Student: The target is the urease accessory protein UreE from Alphaproteobacteria: MLRAFAVLKGKGASNDSVTLTYEDRFKRRVVLHTDLGIEFLLDLPTVTDLQHGDLLKLENGALVEVIAAPEDLLEIRGADTRSLVRLTWHIGNRHLACMIEDDRLLVRPDHVIQHMIEHLGGRTSLVQEPFMPEGGAYGRGRTHSHDH

The starting minibinder is: SLDEYKKYLSKEKDPDRLAKLVFNLTARVLYLEKSMVLSPNASPEIRKEGEEEKKEAMALRDEAEAKLAAQ

Here is the predicted structure of the unmutated complex.
């Protein structure tokens, strides 16, 4: 079984991909199947938050592109820009992963969060789209949840 | 490149594999749509390349869907 041992940022020639949800992109060591049916072992030095467009370097020199899979997301809209900015602040205050677009926000579905958003005047609906949330202040994405 | 996906599709007959391919191509199309929305001021050349790639992926997805439906 081929092993993917490194993650490359930026452009590279790839002829295959792996399509992964948000949760499945935060891994160190797992067996994956590419979109064209090749089995490989992801085996990274540390748990890594794989981003859409990342290239996994295999032992044979091949590159496999990471594609963010469509998944259930909660779409959030506000009455106006100021309302949306306030909703964004509340989401950030709760340390929730959030994708920010010009006229909406996307978060992972959660009934408690949905009720909070609606109470604050946000409008919510379910959509099935790729989730590529904002990076952290240092641009590394997810870290382990042991910090309080 | 989508050339390898096209070769795979021409040979694949298993409904489960075809459905997975449709799902994966749908993911690629949706990502391209989000990328163009998130970067509306990208150069005209970058936007044109993205639209062409999206068009190719949509065509291939539609072909896979049609092949799946014919079963």
């Amino acid at each position: 079984m081929l092993r993917a041992f490194a993650v490359l940022k930026g452009k590279g020639a790839s002829n295959d991909s792996v399509t992964l949800t948000y949760e499945d992109r935060f891994k160190r060591r797992v067996v994956l199947h590419t979109d064209l049916g090749i089995e490989f072992l992801l085996d990274l030095p540390t748990v890594t938050d794989l981003q859409h467009g990342d290239l996994l370097k295999l032992e044979n020199g091949a590159l496999v592109e990471v594609i963010a899979a469509p998944e259930d997301l909660l779409e959030i809209r506000g009455a106006d820009t100021r309302s949306l900015v306030r909703l964004t602040w509340h989401i950030g205050n709760r340390h929730l992963a959030c994708m920010i677009e010009d006229d909406r926000l996307l978060v992972r579905p959660d009934h408690v969060i949905q009720h909070m958003i609606e109470h604050l005047g946000g409008r919510t609906s379910l959509v099935q789209e790729p989730f590529m949330p904002e990076g952290g202040a240092y641009g590394r994405g997810r870290t382990h949840s042991h910090d309080h | 490149s989508l050339d390898e996906y096209k070769k795979y599709l021409s040979k694949e007959k298993d409904p489960d594999r075809l459905a997975k391919l449709v799902f994966n191509l749908t993911a690629r199309v949706l990502y391209l749509e989000k990328s163009m929305v998130l970067s509306p001021n990208a150069s005209p050349e970058i936007r044109k390349e993205g639209e062409e790639e999206k068009k190719e992926a949509m065509a291939l997805r539609d072909e896979a869907e049609a092949k799946l439906a014919a079963q």

How does it sit?

Tutor: Every structure and outcome here is computed, and none has been tested experimentally. On the binder's first helix, Glu4 rests against target Asn15, Tyr5 hydrogen-bonds to Ser17, and both Tyr5 and Tyr8 lean on Leu36. The second helix supplies the rest. Its Phe23, Ala27 and Leu30 gather around target Pro70, Asn24 hydrogen-bonds to target Asp35, and Tyr31 lies against target His52 and Met132. Binder Arg28 and Lys34 form salt bridges with target glutamates.

Student: The first round is Lys20Leu/Lys34Glu. What do these lysines do?

Tutor: Lys20 grazes target Thr34, while Lys34 pairs with Glu101 and Glu129 and lies against Met99, Pro130 and Met132. Predicted binding is weaker, and no reliable pose emerges. An acid facing two glutamates is a plausible cause, but the replacements are not separated here.

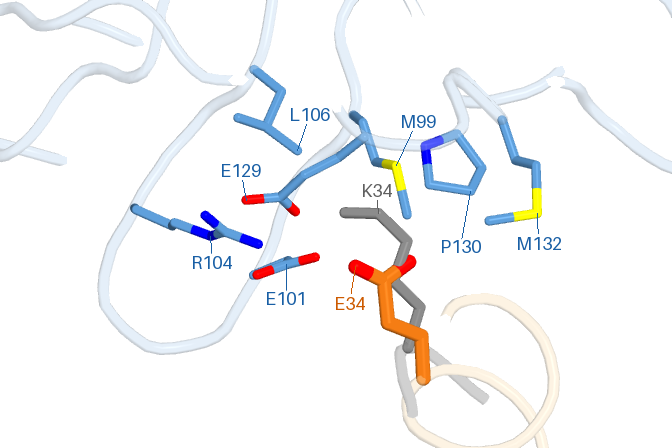
Lys34Glu laid onto the earlier pose near target Glu101 and Glu129, with the old side chain gray, the new one orange and target residues blue. Here and below, any dashes link polar atoms that lie close in one sampled model; the text goes by what most predictions agree on, which may be fewer bonds.

Student: What about Lys20Asp alone?

Tutor: It removes the same light touch on target Thr34 and is expected to reduce affinity. The binder cannot be placed with confidence. Perhaps an acid is unwelcome near target Asp35.

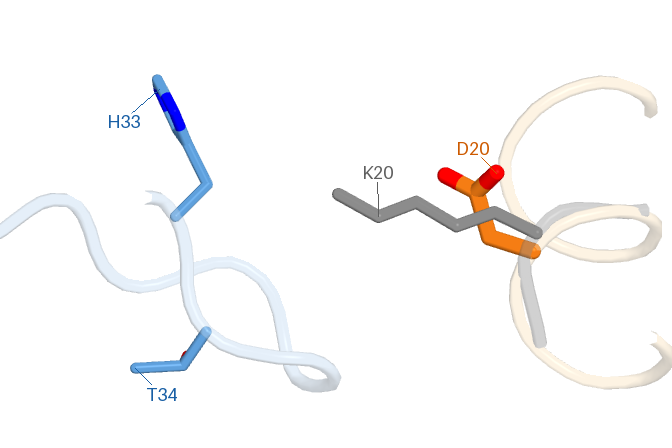
Lys20Asp laid onto the earlier pose, beside target His33 and Thr34.

Student: And Glu4Leu, on the first helix?

Tutor: Glu4 sits against target Asn15. The variant ranks worse and has no dependable pose. Leucine may suit that polar loop poorly.

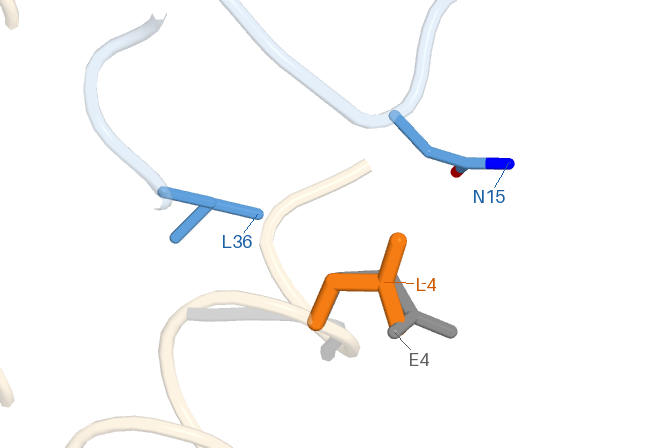
Glu4Leu with target Asn15 and Leu36.

Student: How does Arg17Ser fare?

Tutor: Arg17, on the second helix, only brushes target Leu36 and Gly37. Predicted affinity is lower, with the placement uncertain. Such faint contacts don't explain the loss.

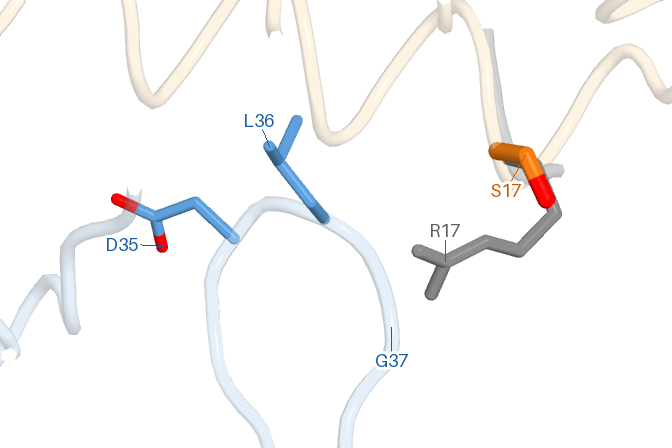
Arg17Ser with target Asp35, Leu36 and Gly37.

Student: What happens with Tyr5Gln?

Tutor: Tyr5 bonds to target Ser17 and covers Leu36. The replacement is predicted to impair binding. There is no trustworthy pose to inspect, but glutamine probably cannot match the ring's combination of reach and packing.

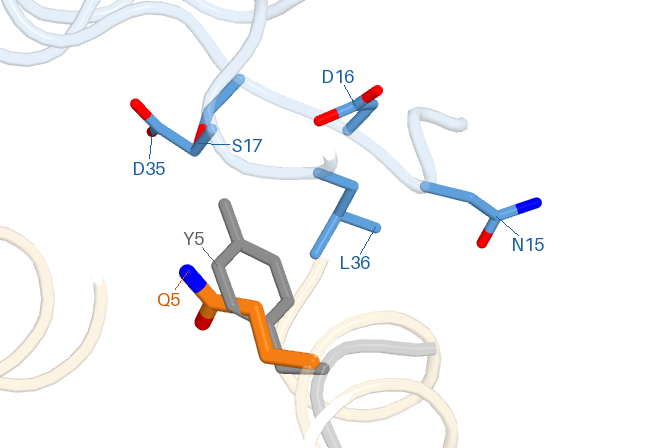
Tyr5Gln laid onto the earlier pose, near target Ser17 and Leu36.

Student: And Leu30Met/Tyr31Trp?

Tutor: Leu30 touches target Pro70 and Pro130, and Tyr31 touches His52 and Met132. The pair is expected to enhance affinity and becomes the template, the design that further replacements build on. Met30 keeps both prolines and reaches Glu129, while Trp31 keeps its neighbours and adds a hydrogen bond to His52. Binder Tyr5 also picks up target Asp16. The longer side chains may fill this largely nonpolar patch better, though neither can be credited alone.

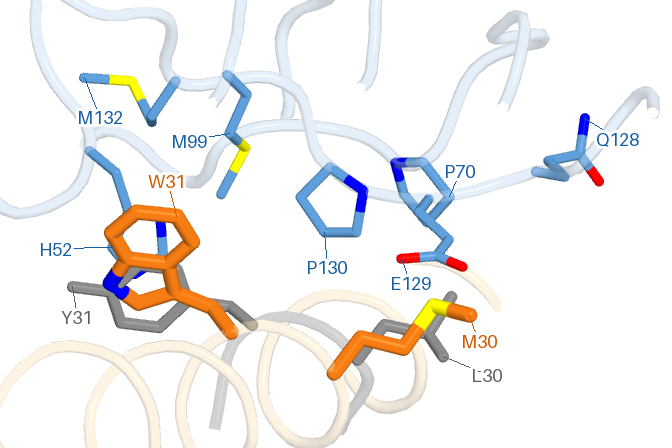
Leu30Met/Tyr31Trp among target His52, Pro70, Glu129, Pro130 and Met132.

Student: What does Lys34Tyr do to that template?

Tutor: Lys34 still bridges target Glu101 and Glu129, despite target Arg104 nearby. Predicted binding is far weaker, without a credible pose. Together with the first round, this suggests that the site needs the positive charge.

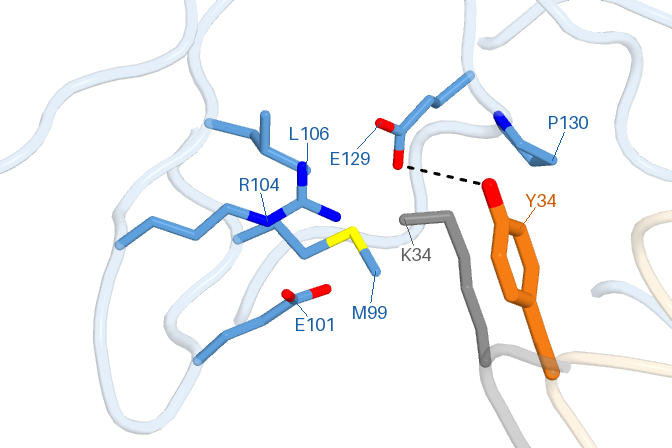
Lys34Tyr with target Met99, Glu101, Arg104 and Glu129.

Student: How about Phe23Asp/Met30His?

Tutor: Phe23 lies across target Thr19, Ala69 and Pro70, and Met30 across Pro70, Glu129 and Pro130. Predicted affinity is about the same, so the template stays. Asp23 retains only Pro70, which His30 releases and binder Thr26 now touches. Binder Arg28 leaves target Ile67, and Lys34 loses both its Glu129 bridge and its closeness to the like-charged Arg104. Gains and losses may cancel.

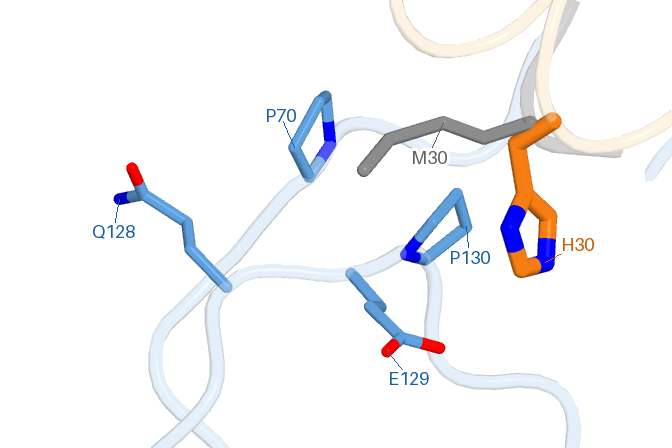
Met30His with target Pro70, Glu129 and Pro130.

Student: And Tyr5Ile?

Tutor: Tyr5 now contacts target Asp16 and Leu36 and hydrogen-bonds to Ser17, including its backbone. This round ranks worse. Ile5 makes no lasting contact, and binder Met30 loses target Glu129, although Arg28 gains a bond to Ser17. Isoleucine is shorter and has no hydroxyl, which probably costs this anchor.

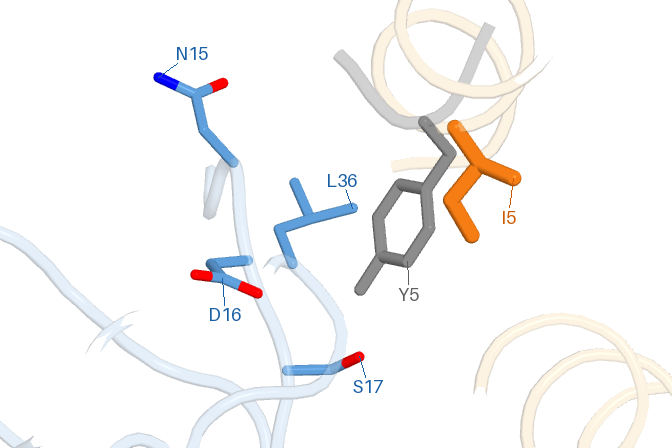
Tyr5Ile with target Asp16, Ser17 and Leu36.

Student: What comes of Trp31Arg?

Tutor: Trp31 bonds to target His52 and rests on Met132. Arginine is expected to reduce affinity sharply, and the pose is unresolved. It can donate hydrogen bonds too, so the broad aromatic surface is likely what is missed.

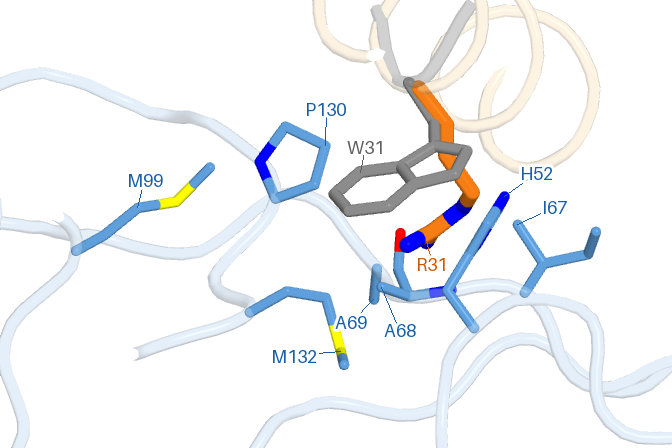
Trp31Arg laid onto the earlier pose, near target His52, Met99 and Met132.

Student: What about Glu12Gln?

Tutor: Glu12 sits in a binder loop with no persistent target contact. Predicted binding is stronger, and this becomes the template. Gln12 makes no steady contact either, so the interface doesn't explain the gain. Removing a negative charge might help against an acidic target, but that is a guess.

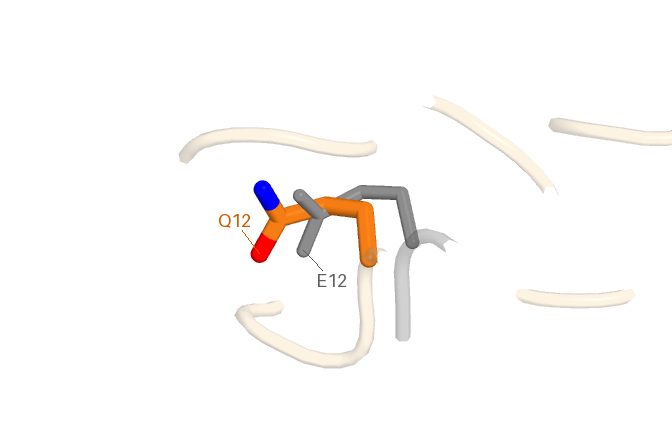
Glu12Gln, with no target residue close enough to draw.

Student: And Asn24Gly?

Tutor: Asn24, on the second helix, hydrogen-bonds to target Thr19 and Asp35. Predicted affinity is much higher, and Gly24 joins the template. It only skims those two residues, while binder Lys20 now settles against target His33. Glycine usually destabilises a helix, but here losing the side chain may let the helix seat more closely, outweighing the lost bonds.

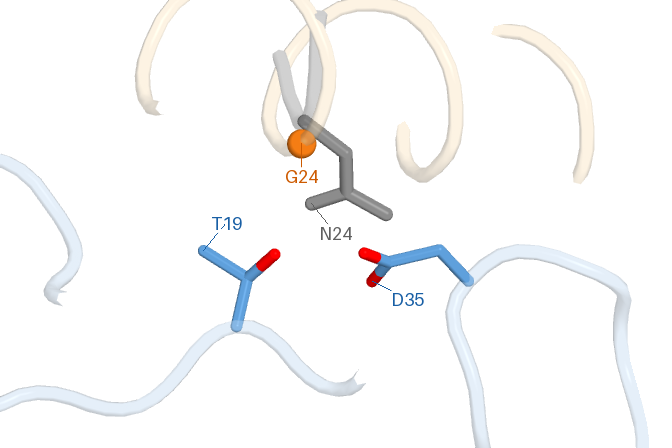
Asn24Gly with target Thr19 and Asp35.

Student: How does Ala27Val/Met30Tyr do?

Tutor: Ala27 lightly touches target Thr19 and the stretch from Ile67 to Pro70, and Met30 spans Pro70, Glu129 and Pro130. The pair ranks far worse. Val27 presses on Thr19 and Pro70, and Tyr30 keeps only Pro130. Binder Trp31 trades its His52 bond for one to the Ala68 backbone, and Ser1 gains a backbone bond to target Ser14. Added bulk at either position may displace the helix.

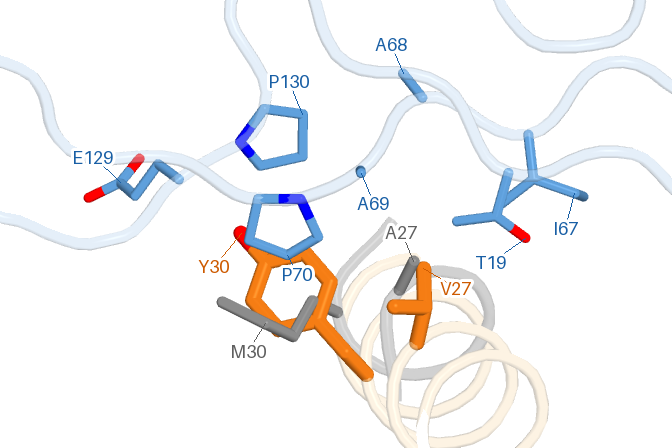
Ala27Val/Met30Tyr with target Thr19, Ala68, Pro70 and Pro130.

Student: And Ala27Glu by itself?

Tutor: The alanine's methyl faces that same mostly nonpolar stretch. Glutamate is predicted to impair binding severely, leaving no convincing pose. There seems to be little room here, especially for a charge.

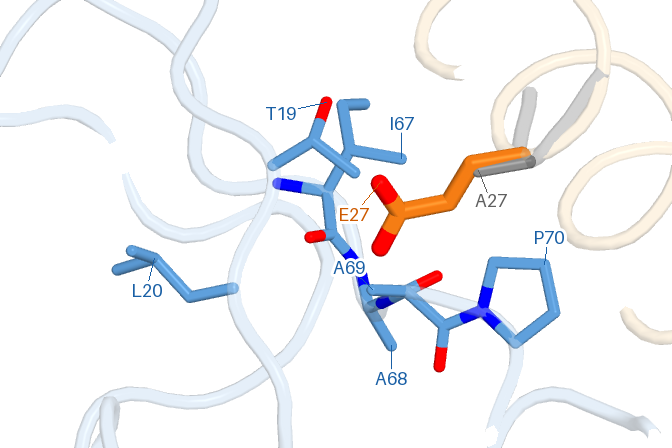
Ala27Glu laid onto the earlier pose, near target Thr19, Ile67 and Pro70.

Student: What does Leu21Thr do?

Tutor: Leu21, on the second helix, has marginal contact with target Asp35 and Leu36. Predicted affinity is much lower. Thr21 bonds to the Asp35 backbone and binder Ser1 to that of target Ser14, while Tyr5 loses Asp16. These contacts hardly explain so large a drop. Leucine may support the binder's own fold, and threonine favors helices less.

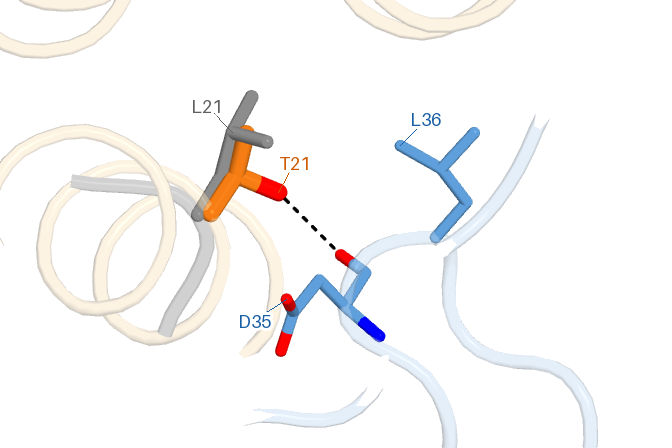
Leu21Thr with target Asp35 and Leu36.

Student: How about Glu4Tyr/Tyr5Thr?

Tutor: Glu4 meets target Asn15, and Tyr5 meets Asp16, Ser17 and Leu36. Predicted binding is essentially unchanged, and the template stands. Tyr4 keeps Asn15, Thr5 keeps only Leu36, and binder Ser1 gains the backbone bond to target Ser14. Tyr5 is thus replaceable in this setting, perhaps because Tyr4 or the new bond compensates.

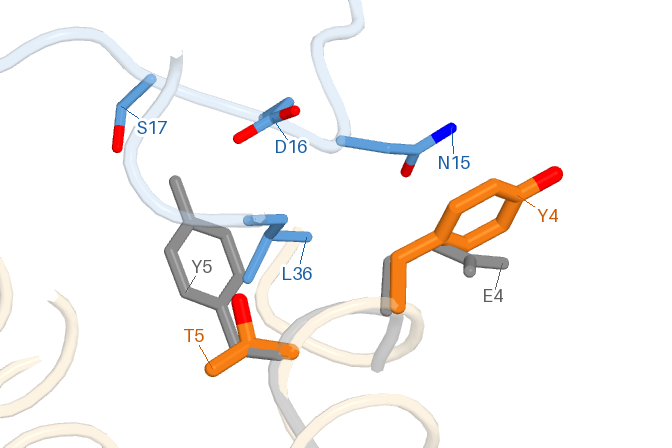
Glu4Tyr/Tyr5Thr with target Asn15, Asp16, Ser17 and Leu36.

Student: And Ser1Arg?

Tutor: Ser1, at the binder's tip, just reaches target Ser14 and Asn15. The variant ranks about level and is not kept. Arg1 only grazes Ser14, so this side chain probably matters little.

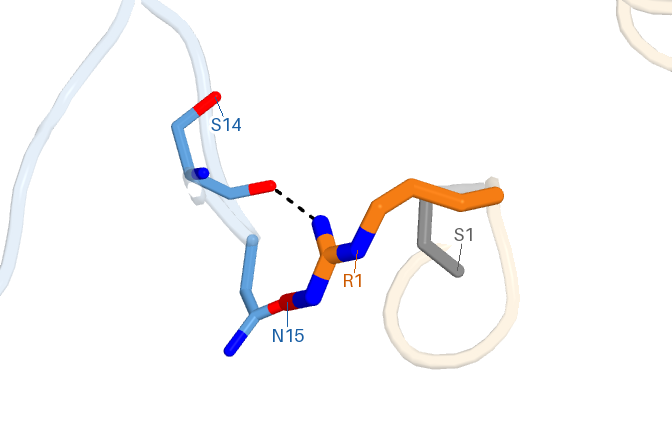
Ser1Arg with target Ser14 and Asn15.

Student: Which design is best overall?

Tutor: The one carrying Glu12Gln/Asn24Gly/Leu30Met/Tyr31Trp, with a confidently modelled interface and far higher predicted affinity than the start: SLDEYKKYLSKQKDPDRLAKLVFGLTARVMWLEKSMVLSPNASPEIRKEGEEEKKEAMALRDEAEAKLAAQ

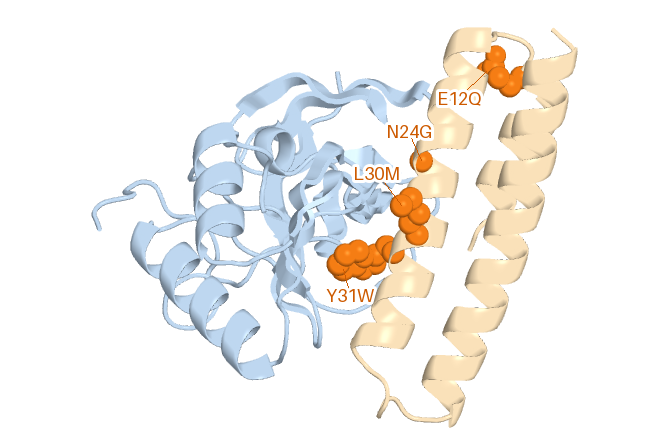
The final complex, with the target pale blue, the binder pale orange and the side chains that differ from the start as orange spheres.

Student: So what does this target want from a binder?

Tutor: The predictions favor a second helix with very small residues at 24 and 27, where it passes target Thr19. They favor methionine at 30 against the target prolines, together with tryptophan at 31 against His52, Met99, Pro130 and Met132. Position 34 appears to need a positive charge for target Glu101 and Glu129. Binder Tyr8, Arg28 and Leu38 also make contact, but are never varied.

On the first helix, Tyr5 against target Ser17 and Leu36 is preferred to either single replacement. Binder Glu4, Arg17, Lys20 and Leu21 are worth keeping despite modest contacts, as is a neutral Gln12. The predictions disfavor crowding or charging position 27, putting arginine at 31 and removing the charge at 34. Nor do they reward hydrogen bonds for their own sake, since the largest gain gives some up.